Antibody Fv variants against the KH-like domain of Der

The target was the KH-like domain of the GTPase Der from Pseudomonas fluorescens.

Target sequence: TRWPTSRLTQILEDAVGEHAPPMVNNRRIKLRYAHLGGANPPLIVIHGNQVEKVPKSYVRYLENTYRRVLKLVGTPIRIEFKGGE

Starting Fv, numbered sequentially along each chain: VH: QVQLVESGGGVVRPGRSLRLSCAASGFTMTDFYMNWVRQAPGKGLEWVAYIYGTESLKYYRDSVKGRFTISRDDSKNTLYLQMNSLRTEDTAVYYCARDIDLQLVGLDPEKYGAVWGLGTTVTVSS VL: DIVMTQSPLSLSVTPGEPASISCRSSQSLLNPDGEIYLDWYLQKPGHSPQLLIYLASNRYSGVPDRFSGSGSGTEYTLKISRVEAEDVGVYYCMQSELNPETFGQGTKLEIK

Predicted complex (target, then binder):
Amino acid sequence: TRWPTSRLTQILEDAVGEHAPPMVNNRRIKLRYAHLGGANPPLIVIHGNQVEKVPKSYVRYLENTYRRVLKLVGTPIRIEFKGGE
Amino acid sequence: QVQLVESGGGVVRPGRSLRLSCAASGFTMTDFYMNWVRQAPGKGLEWVAYIYGTESLKYYRDSVKGRFTISRDDSKNTLYLQMNSLRTEDTAVYYCARDIDLQLVGLDPEKYGAVWGLGTTVTVSS
Amino acid sequence: DIVMTQSPLSLSVTPGEPASISCRSSQSLLNPDGEIYLDWYLQKPGHSPQLLIYLASNRYSGVPDRFSGSGSGTEYTLKISRVEAEDVGVYYCMQSELNPETFGQGTKLEIK
Repeated sequence: TRWPTSRLTQILEDAVGEHAPPMVNNRRIKLRYAHLGGANPPLIVIHGNQVEKVPKSYVRYLENTYRRVLKLVGTPIRIEFKGGE
Repeated sequence: QVQLVESGGGVVRPGRSLRLSCAASGFTMTDFYMNWVRQAPGKGLEWVAYIYGTESLKYYRDSVKGRFTISRDDSKNTLYLQMNSLRTEDTAVYYCARDIDLQLVGLDPEKYGAVWGLGTTVTVSS
Repeated sequence: DIVMTQSPLSLSVTPGEPASISCRSSQSLLNPDGEIYLDWYLQKPGHSPQLLIYLASNRYSGVPDRFSGSGSGTEYTLKISRVEAEDVGVYYCMQSELNPETFGQGTKLEIK
């Protein structure tokens, strides 16, 4: 199963819009876009700034959001981050 | 099965360095948050750092930032903690710990559950 | 940092009696996904910590059903309905809602 970058990025934008990542030292964590990075299980790679500051709990929120919207009942999903691009 | 074995502890003077190792077997480290947690003699547990994913995202407690480096050698399936500029307050048993996989633990807790090593002791004294 | 405060710090219990350990957080541990990122660990004498409860109320695999976790907001409780000799050790709550992850000070449970 494959999802285009535009679809994955829209899901990310909606998720962040509903619940933004926590602020750290008055600095914003920016999650800019998402693309598919692998399969079995699906790997979603999220690009942004200061991504190392995203707590595990927020990563879990994103995982749950992607599984719900992409209708992945019983299918795990992995999220990884790339920063400084 | 799934196992974590720490090594590299010892007795050193303040200002010196040590590198701790944590050999993992039975799973691929990049799929999990891997942590170092320490416990000073007679004291409670204190989280130190974690590393996650193929891009090696890292986070550290403030008191060790700039002095400690968490890293991983994927070809050896081994986690490291490089500890520089050691201080007496760094004296502790250091545990290597794998976080639970909240998506899959219900399916197979032996495969996706929490795992702790036995710890390795670091003593920093003059 | 989120400060986790446990009470009592020491507890002496007659076998077969209940025990209750409280954990207070300096701010809410509720995550946008609706879960509460609070875990309970037991460290038996001479051993590494072991997970008992995750996400405030989920009993980890292999943990006897006499252990239960509850709470919301900033107040959390671990209950042992009937303490057994094997329950001796130090209990820690730990939050993972925000970085850095933090533990409570620990509660030592002993048998009377």

All structures and effects on binding described here are a prediction model's presumably reasonable guesses, and none was measured.

The first design carried VH Leu57Trp + VH Leu102Asp. In the starting Fv, VH Leu57 in CDR-H2 rested against target Val51 and Phe81, and VH Leu102 in CDR-H3 lay against target Arg60. The design was a far poorer predicted binder, and the starting Fv remained the parent. The model could not place it on the target with confidence, so there were no new contacts to interpret. Tryptophan may have been too bulky, or aspartate a poor substitute for a nonpolar contact.

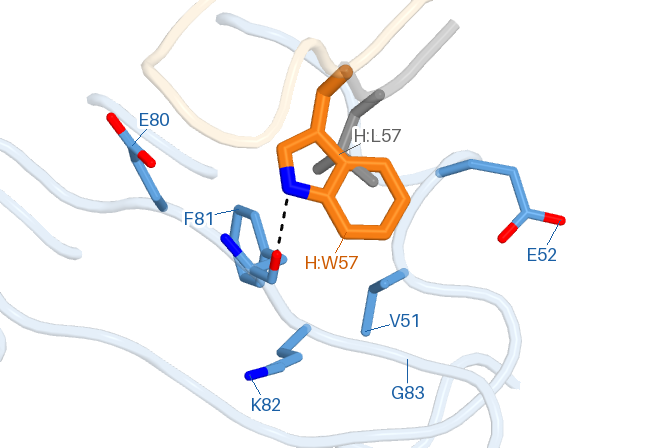
VH Leu57Trp, with the old side chain in gray, the new one in orange and target residues including Val51, Glu80 and Phe81 in blue. Only one of the repeated predictions is pictured each time, with dashes for its possible hydrogen bonds; some don't hold up in repeat predictions, and the text doesn't count them.

The next design combined VL Tyr37Thr + VL Glu101Tyr. The CDR-L1 tyrosine had touched target Ser57 and Arg60, while the CDR-L3 glutamate formed a salt bridge with target Lys56. The pair was predicted to be tolerated, without benefit, and was not kept. Both new side chains only grazed the target, and VL Asn31 lost its hydrogen bonds to target Ser57. New packing elsewhere, including VL Glu35 against target Arg60, may have compensated.

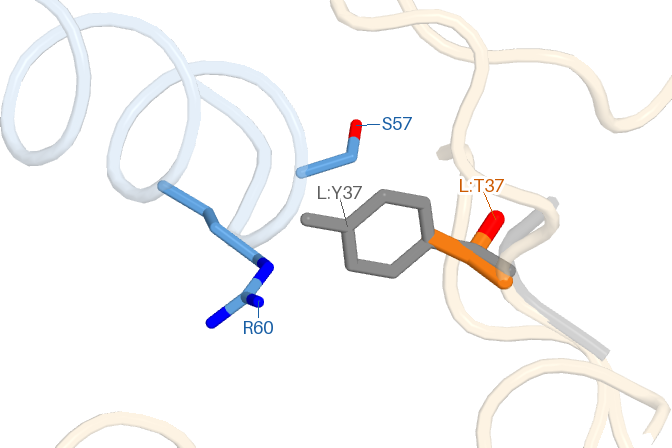
VL Tyr37Thr beside target Ser57 and Arg60.

VH Gln103Phe changed a CDR-H3 residue that hydrogen-bonded to target Glu63, Arg67 and the backbone of Ile77, and also leaned on Pro76. This mutation was predicted to weaken binding and was dropped. The phenyl ring lay against target Arg67 and the loop from Gly74 to Pro76, but it could form none of the glutamine's hydrogen bonds. VH Leu102 also lost its contact with target Arg60. Nonpolar packing apparently did not repay the loss of an amide that can both donate and accept hydrogen bonds.

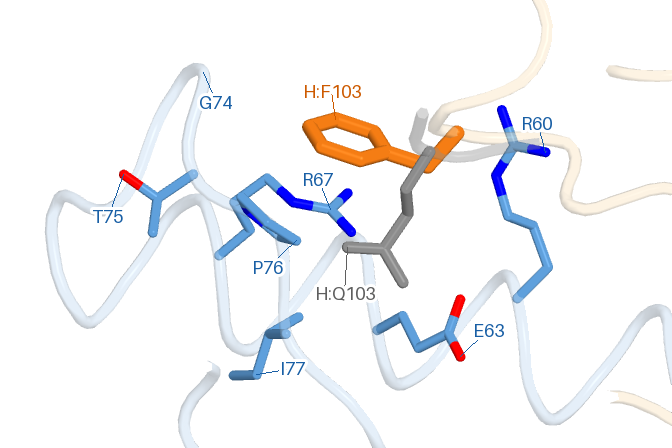
VH Gln103Phe among target Glu63, Arg67, Pro76 and Ile77.

Both chains changed in VH Leu57Met + VL Asp33Asn + VL Tyr37Trp. The leucine had contacted target Val51 and Phe81, the CDR-L1 aspartate target Tyr61, and the tyrosine target Ser57 and Arg60. By the score this design was far superior, and it became the parent. VH Met57 lay against target Glu52 and Phe81, VL Asn33 stayed on target Tyr61, and VL Trp37 reached target Lys56 as well as Ser57 and Arg60. VL Glu35 gained a salt bridge to target Arg60, although VL Asn31 let go of target Ser57. The flexible methionine, the broader ring and the new charge pair could all have contributed, and no single mutation could be credited.

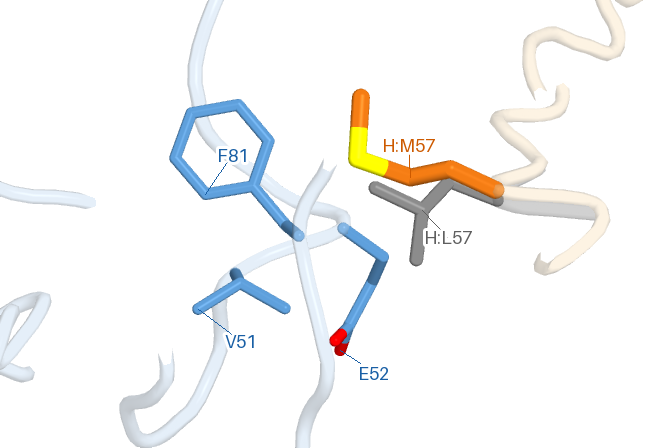
VH Leu57Met with target Val51, Glu52 and Phe81.

On this parent came VH Thr54Glu + VL Pro32Ile + VL Asn33Asp. VH Thr54 in CDR-H2 had hydrogen-bonded to target Glu80 through both backbone and side chain, while VL Pro32 touched target His19 and VL Asn33 target Tyr61. Predicted binding was about the same, so the parent stood. VH Glu54 kept the backbone bond but brought its negative charge close to that of target Glu80. VL Ile32 spread over target His19, Tyr58 and Tyr61, and VL Asp33 hydrogen-bonded to target Asn64. Gains in CDR-L1 may have offset repulsion in CDR-H2.

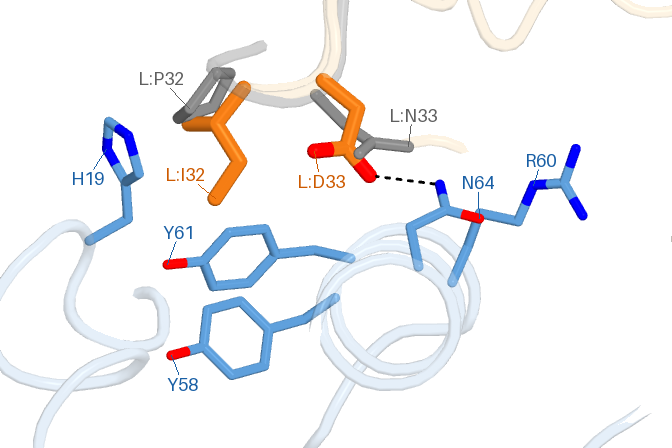
VL Asn33Asp and VL Pro32Ile near target His19, Tyr58, Tyr61 and Asn64.

VH Gln103Asn + VL Ser96Leu shortened the amide that bonded to target Glu63, Arg67 and Ile77, and enlarged a CDR-L3 serine that only brushed target Ser57. By the model, the design was less likely to bind, and it was set aside. VH Asn103 hydrogen-bonded to target Arg60 and Arg67 but no longer reached Glu63, Pro76 or Ile77. VL Leu96 made little contact. Together with the phenylalanine result, this suggested that glutamine's length mattered as well as its polarity, although the leucine may have shared the blame.

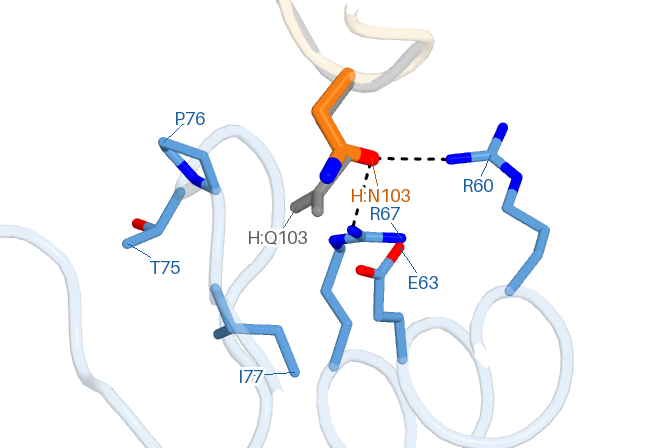
VH Gln103Asn with target Arg60, Glu63, Arg67 and Ile77.

In VH Gly53Arg + VH Asp99Glu, the mutations fell on a CDR-H2 glycine at the fringe of target Glu80 and a CDR-H3 aspartate paired with target Lys56. The design scored level with the parent and was not adopted. VH Glu99 preserved the salt bridge. VH Arg53 formed another with target Glu80, but it also approached the positive target Arg78, and VH Thr54 lost its hydrogen bonds to target Glu80. The new attraction probably cost about as much as it offered.

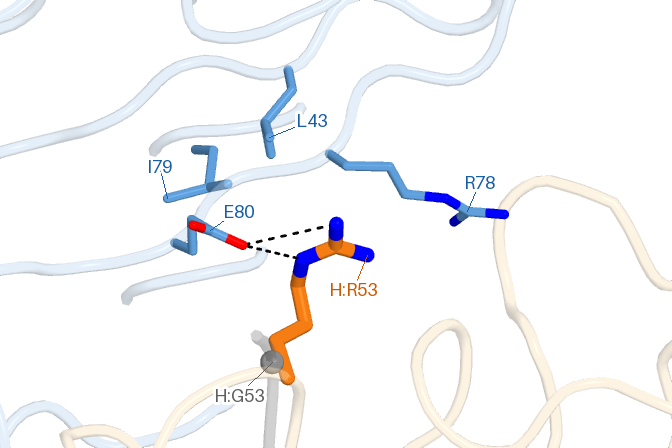
VH Gly53Arg beside target Leu43, Arg78, Ile79 and Glu80.

Next was VH Asp31Leu + VH Thr54Tyr + VH Leu102Tyr. The CDR-H1 aspartate had scarcely met target Arg78, the threonine bonded to target Glu80, and the leucine lay along target Arg60. The combination was predicted to be very damaging and was discarded. VH Leu31 remained peripheral, VH Tyr54 kept the backbone bond but exchanged the side-chain bond for packing, and VH Tyr102 made only faint contact with target Arg60. VH Tyr59 and VL Leu98 also lost their contacts with target Lys53 and Pro22, respectively. The large rings may have disturbed how the Fv sat on the target.

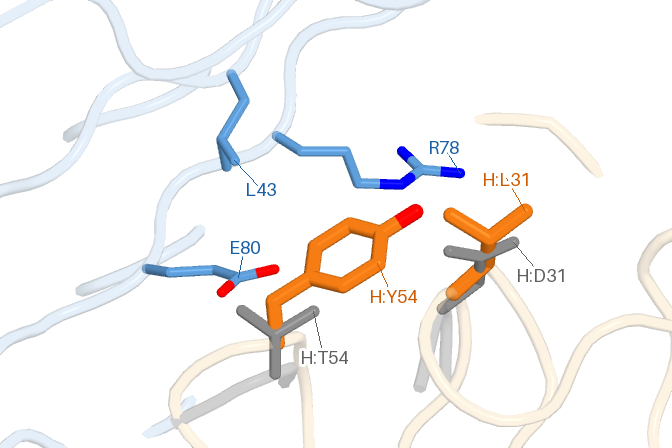
VH Thr54Tyr and VH Asp31Leu with target Leu43, Arg78 and Glu80.

VH Asp99Tyr + VH Gln103Leu + VL Glu101Asp altered both acids that paired with target Lys56, along with the glutamine bonded to target Glu63, Arg67 and Ile77. The result was far inferior by the score, and the parent was retained. No reliable binding arrangement emerged. Chemistry alone suggested that removing one acid, shortening the other and replacing the amide with a hydrocarbon took away too much polar anchoring at once.

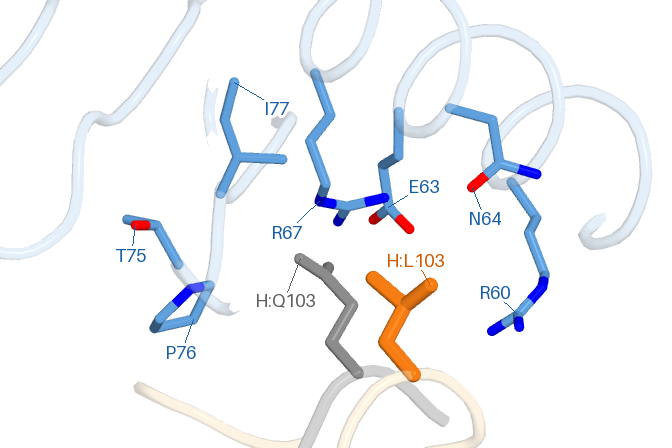
VH Gln103Leu with target residues including Glu63, Arg67, Pro76 and Ile77.

The single mutation VH Glu55Leu replaced a CDR-H2 residue that had rested on target Lys82. It was predicted to strengthen binding and was carried forward. The leucine settled against target Val45 and Glu80, and its backbone hydrogen-bonded to the latter. VH Met57 also gained contact with target Glu80 while leaving Glu52. A nonpolar side chain probably suited this face of the target's strands, and removing an acid near target Glu80 may have eased repulsion.

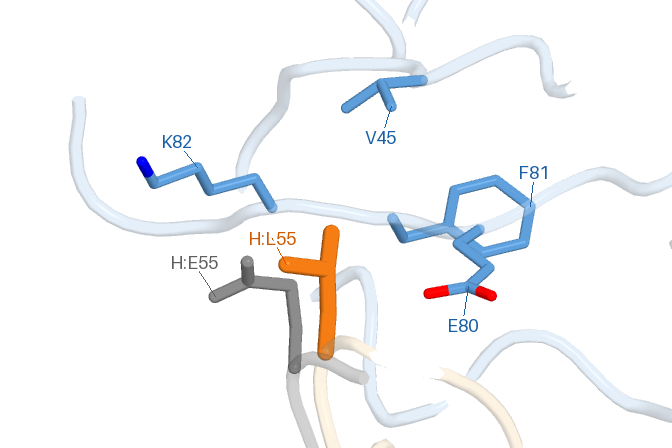
VH Glu55Leu with target Val45, Glu80, Phe81 and Lys82.

VL Pro32Thr + VL Asn33Ile + VL Glu101Trp followed. In the new parent, the proline touched target His19, the asparagine touched target Tyr61, and the glutamate paired with target Lys56. The model found this design about as likely to bind as the parent, which stayed in place. VL Thr32 made little contact, whereas VL Ile33 covered target His19, Tyr58 and Tyr61. VL Trp101 lay against target Lys56 without a salt bridge. Once again the VL acid seemed replaceable, perhaps because VH Asp99 still supplied a countercharge.

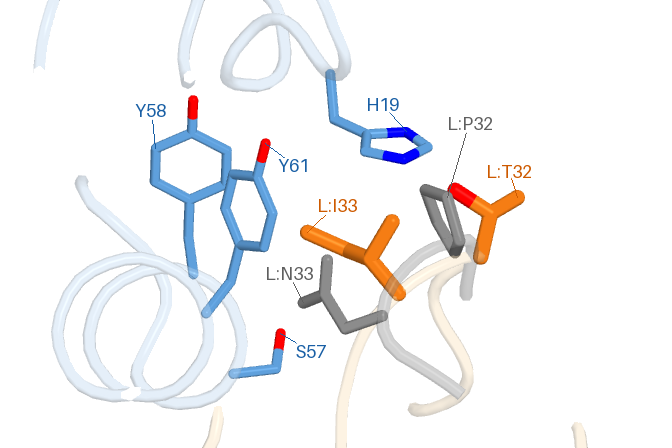
VL Asn33Ile and VL Pro32Thr near target His19, Ser57, Tyr58 and Tyr61.

Another design carried VH Asn35Gln + VL Trp37His + VL Asn99Asp. The tryptophan had spanned target Lys56, Ser57 and Arg60. The asparagines made only marginal contact, VH Asn35 with target Lys56 and VL Asn99 with target Lys53 to Pro55. This was a much poorer predicted binder and went no further. VL His37 no longer reached target Lys56, VL Asp99 lay on target Pro55, and VH Gln35 stayed marginal. Elsewhere, VH Lys65 came near the like-charged target Lys53, and VL Asn33 left target Tyr61. These modest shifts did not clearly explain so large a drop.

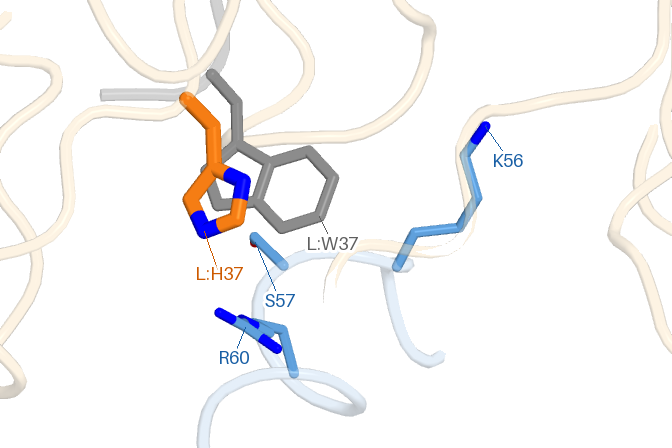
VL Trp37His beside target Lys56, Ser57 and Arg60.

VH Thr54Glu + VL Glu97Leu changed the threonine bonded to target Glu80 and a CDR-L3 glutamate whose backbone bonded to target Ser57. The pair was predicted to be neutral and was not kept. Both backbone bonds survived, as might be expected of bonds that need no particular side chain. VL Leu97 added packing against target Ser57, while the threonine's side-chain bond disappeared and VH Leu55 lost target Val45. Small gains and losses may have cancelled.

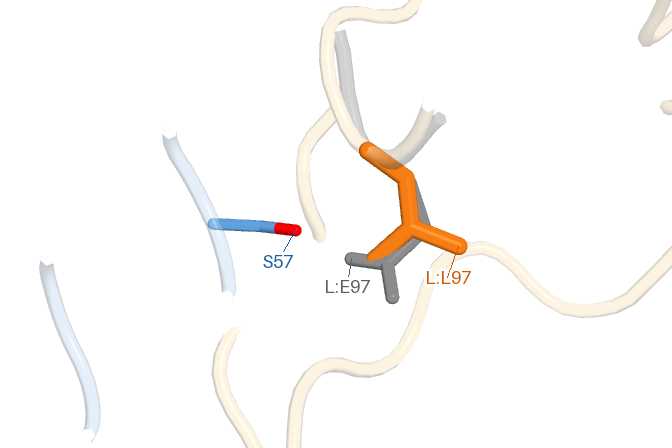
VL Glu97Leu next to target Ser57.

In VL Asn33Ile + VL Asn99Phe, the first asparagine had touched target Tyr61 and the second, in CDR-L3, had skimmed target Lys53 to Pro55. The design was inferior by the score, leaving the parent unchanged. VL Ile33 contacted target Arg60 and Tyr61, and VL Phe99 pressed against target Val54, Pro55 and Lys56. However, the backbone bond from VL Glu97 to target Ser57 was lost. Because the isoleucine had appeared in a tolerated design, crowding by the phenylalanine was the likelier cause, though that tolerated design had lost the same bond.

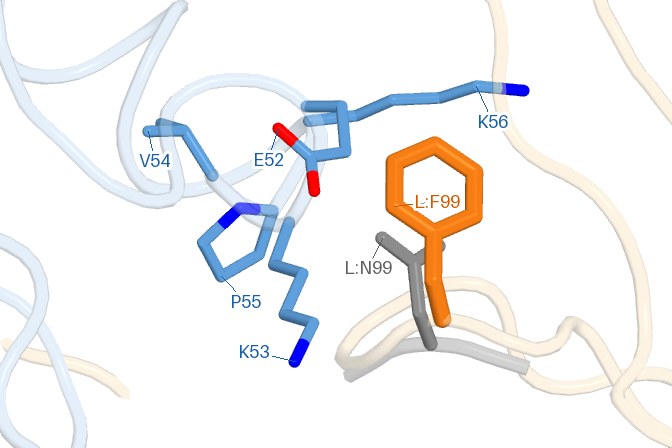
VL Asn99Phe along the target stretch from Glu52 to Lys56.

VH Asp31Ser + VL Glu97Leu removed two acids, one barely in reach of target Arg78 and the other bonded through its backbone to target Ser57. The combination was predicted to be advantageous and became the parent. The new residues made essentially the same contacts as the old. The gains appeared in CDR-L1, where VL Asn31 bonded to the backbone of target Ser57, VL Pro32 met target Tyr58, and VL Asn33 met target Asn64. That loop may have become better seated, but similar contacts had appeared when VL Glu97Leu was paired with VH Thr54Glu, to no net effect. Either the serine helped here or VH Glu54 had masked a benefit of the leucine.

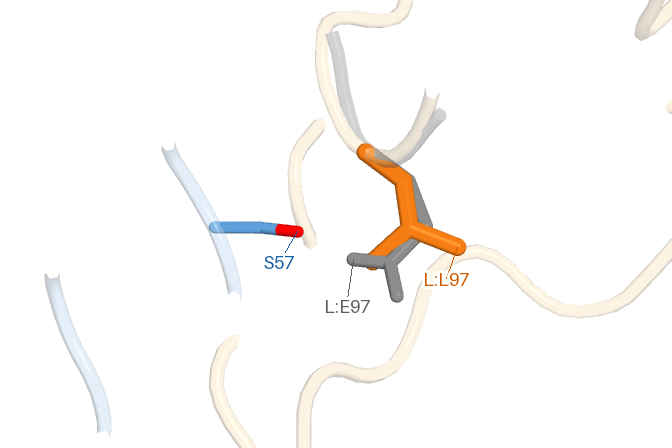
VL Glu97Leu and target Ser57.

VL Trp37Ser removed the ring that lay across target Lys56, Ser57 and Arg60. Predicted binding hardly changed, and the parent kept its tryptophan. The serine only grazed target Ser57, and VL Asn31 and VL Pro32 lost contacts. Meanwhile VH Asn35 and VH Tyr50 engaged target Lys56, which may have compensated. The large ring therefore appeared dispensable in this background, and the earlier drop with VL His37 was hard to attribute simply to lost tryptophan packing.

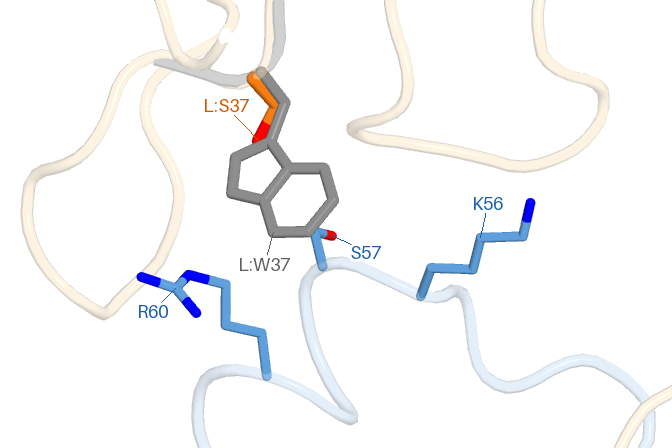
VL Trp37Ser beside target Lys56, Ser57 and Arg60.

The best design overall carried VH Asp31Ser + VH Glu55Leu + VH Leu57Met + VL Asp33Asn + VL Tyr37Trp + VL Glu97Leu. It was a far better predicted binder than the starting Fv, and its interface was modelled with confidence.

Final sequence: VH: QVQLVESGGGVVRPGRSLRLSCAASGFTMTSFYMNWVRQAPGKGLEWVAYIYGTLSMKYYRDSVKGRFTISRDDSKNTLYLQMNSLRTEDTAVYYCARDIDLQLVGLDPEKYGAVWGLGTTVTVSS VL: DIVMTQSPLSLSVTPGEPASISCRSSQSLLNPNGEIWLDWYLQKPGHSPQLLIYLASNRYSGVPDRFSGSGSGTEYTLKISRVEAEDVGVYYCMQSLLNPETFGQGTKLEIK

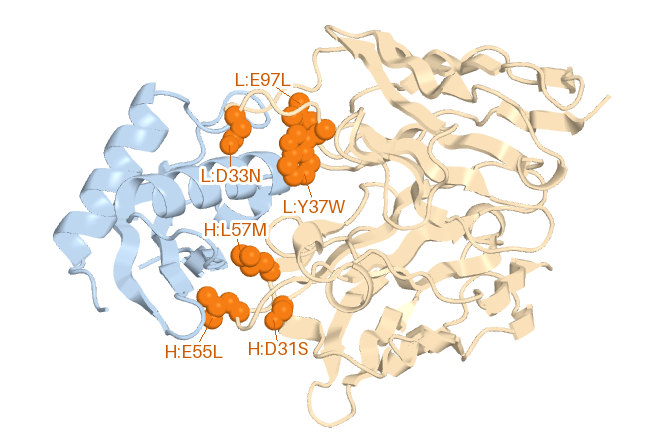
The whole final complex, with the target in pale blue, the Fv in pale orange and side chains that differ from the start as orange spheres.

Taken together, the predictions favored a binder with polar anchors in CDR-H3. Glutamine at VH 103 reached target Glu63 and the backbone of Ile77, and every design that replaced it scored lower. Acids met the target's basic residues: VH Asp99 and VL Glu101 paired with Lys56, VH Asp101 with Arg78, and VL Glu35 with Arg60. Glutamate was tolerated at VH 99, and the acid at VL 101 could be lost in designs that retained VH Asp99.

Around these anchors, the predictions favored medium-sized nonpolar side chains. The clearest case was leucine at VH 55 beside target Glu80. Methionine at VH 57 on target Phe81 and leucine at VH 102 on target Arg60 were supported only by designs with several mutations. VH 54 and VL 97 kept their backbone bonds with different side chains, and VL 32, 33 and 37 accepted varied residues. The model argued against shortening VH Gln103 or making it nonpolar. With less certainty, because the mutations came in groups, it also argued against replacing VH Leu102, altering both partners of target Lys56 together, and placing large aromatic rings at VH 54, VH 57 or VL 99.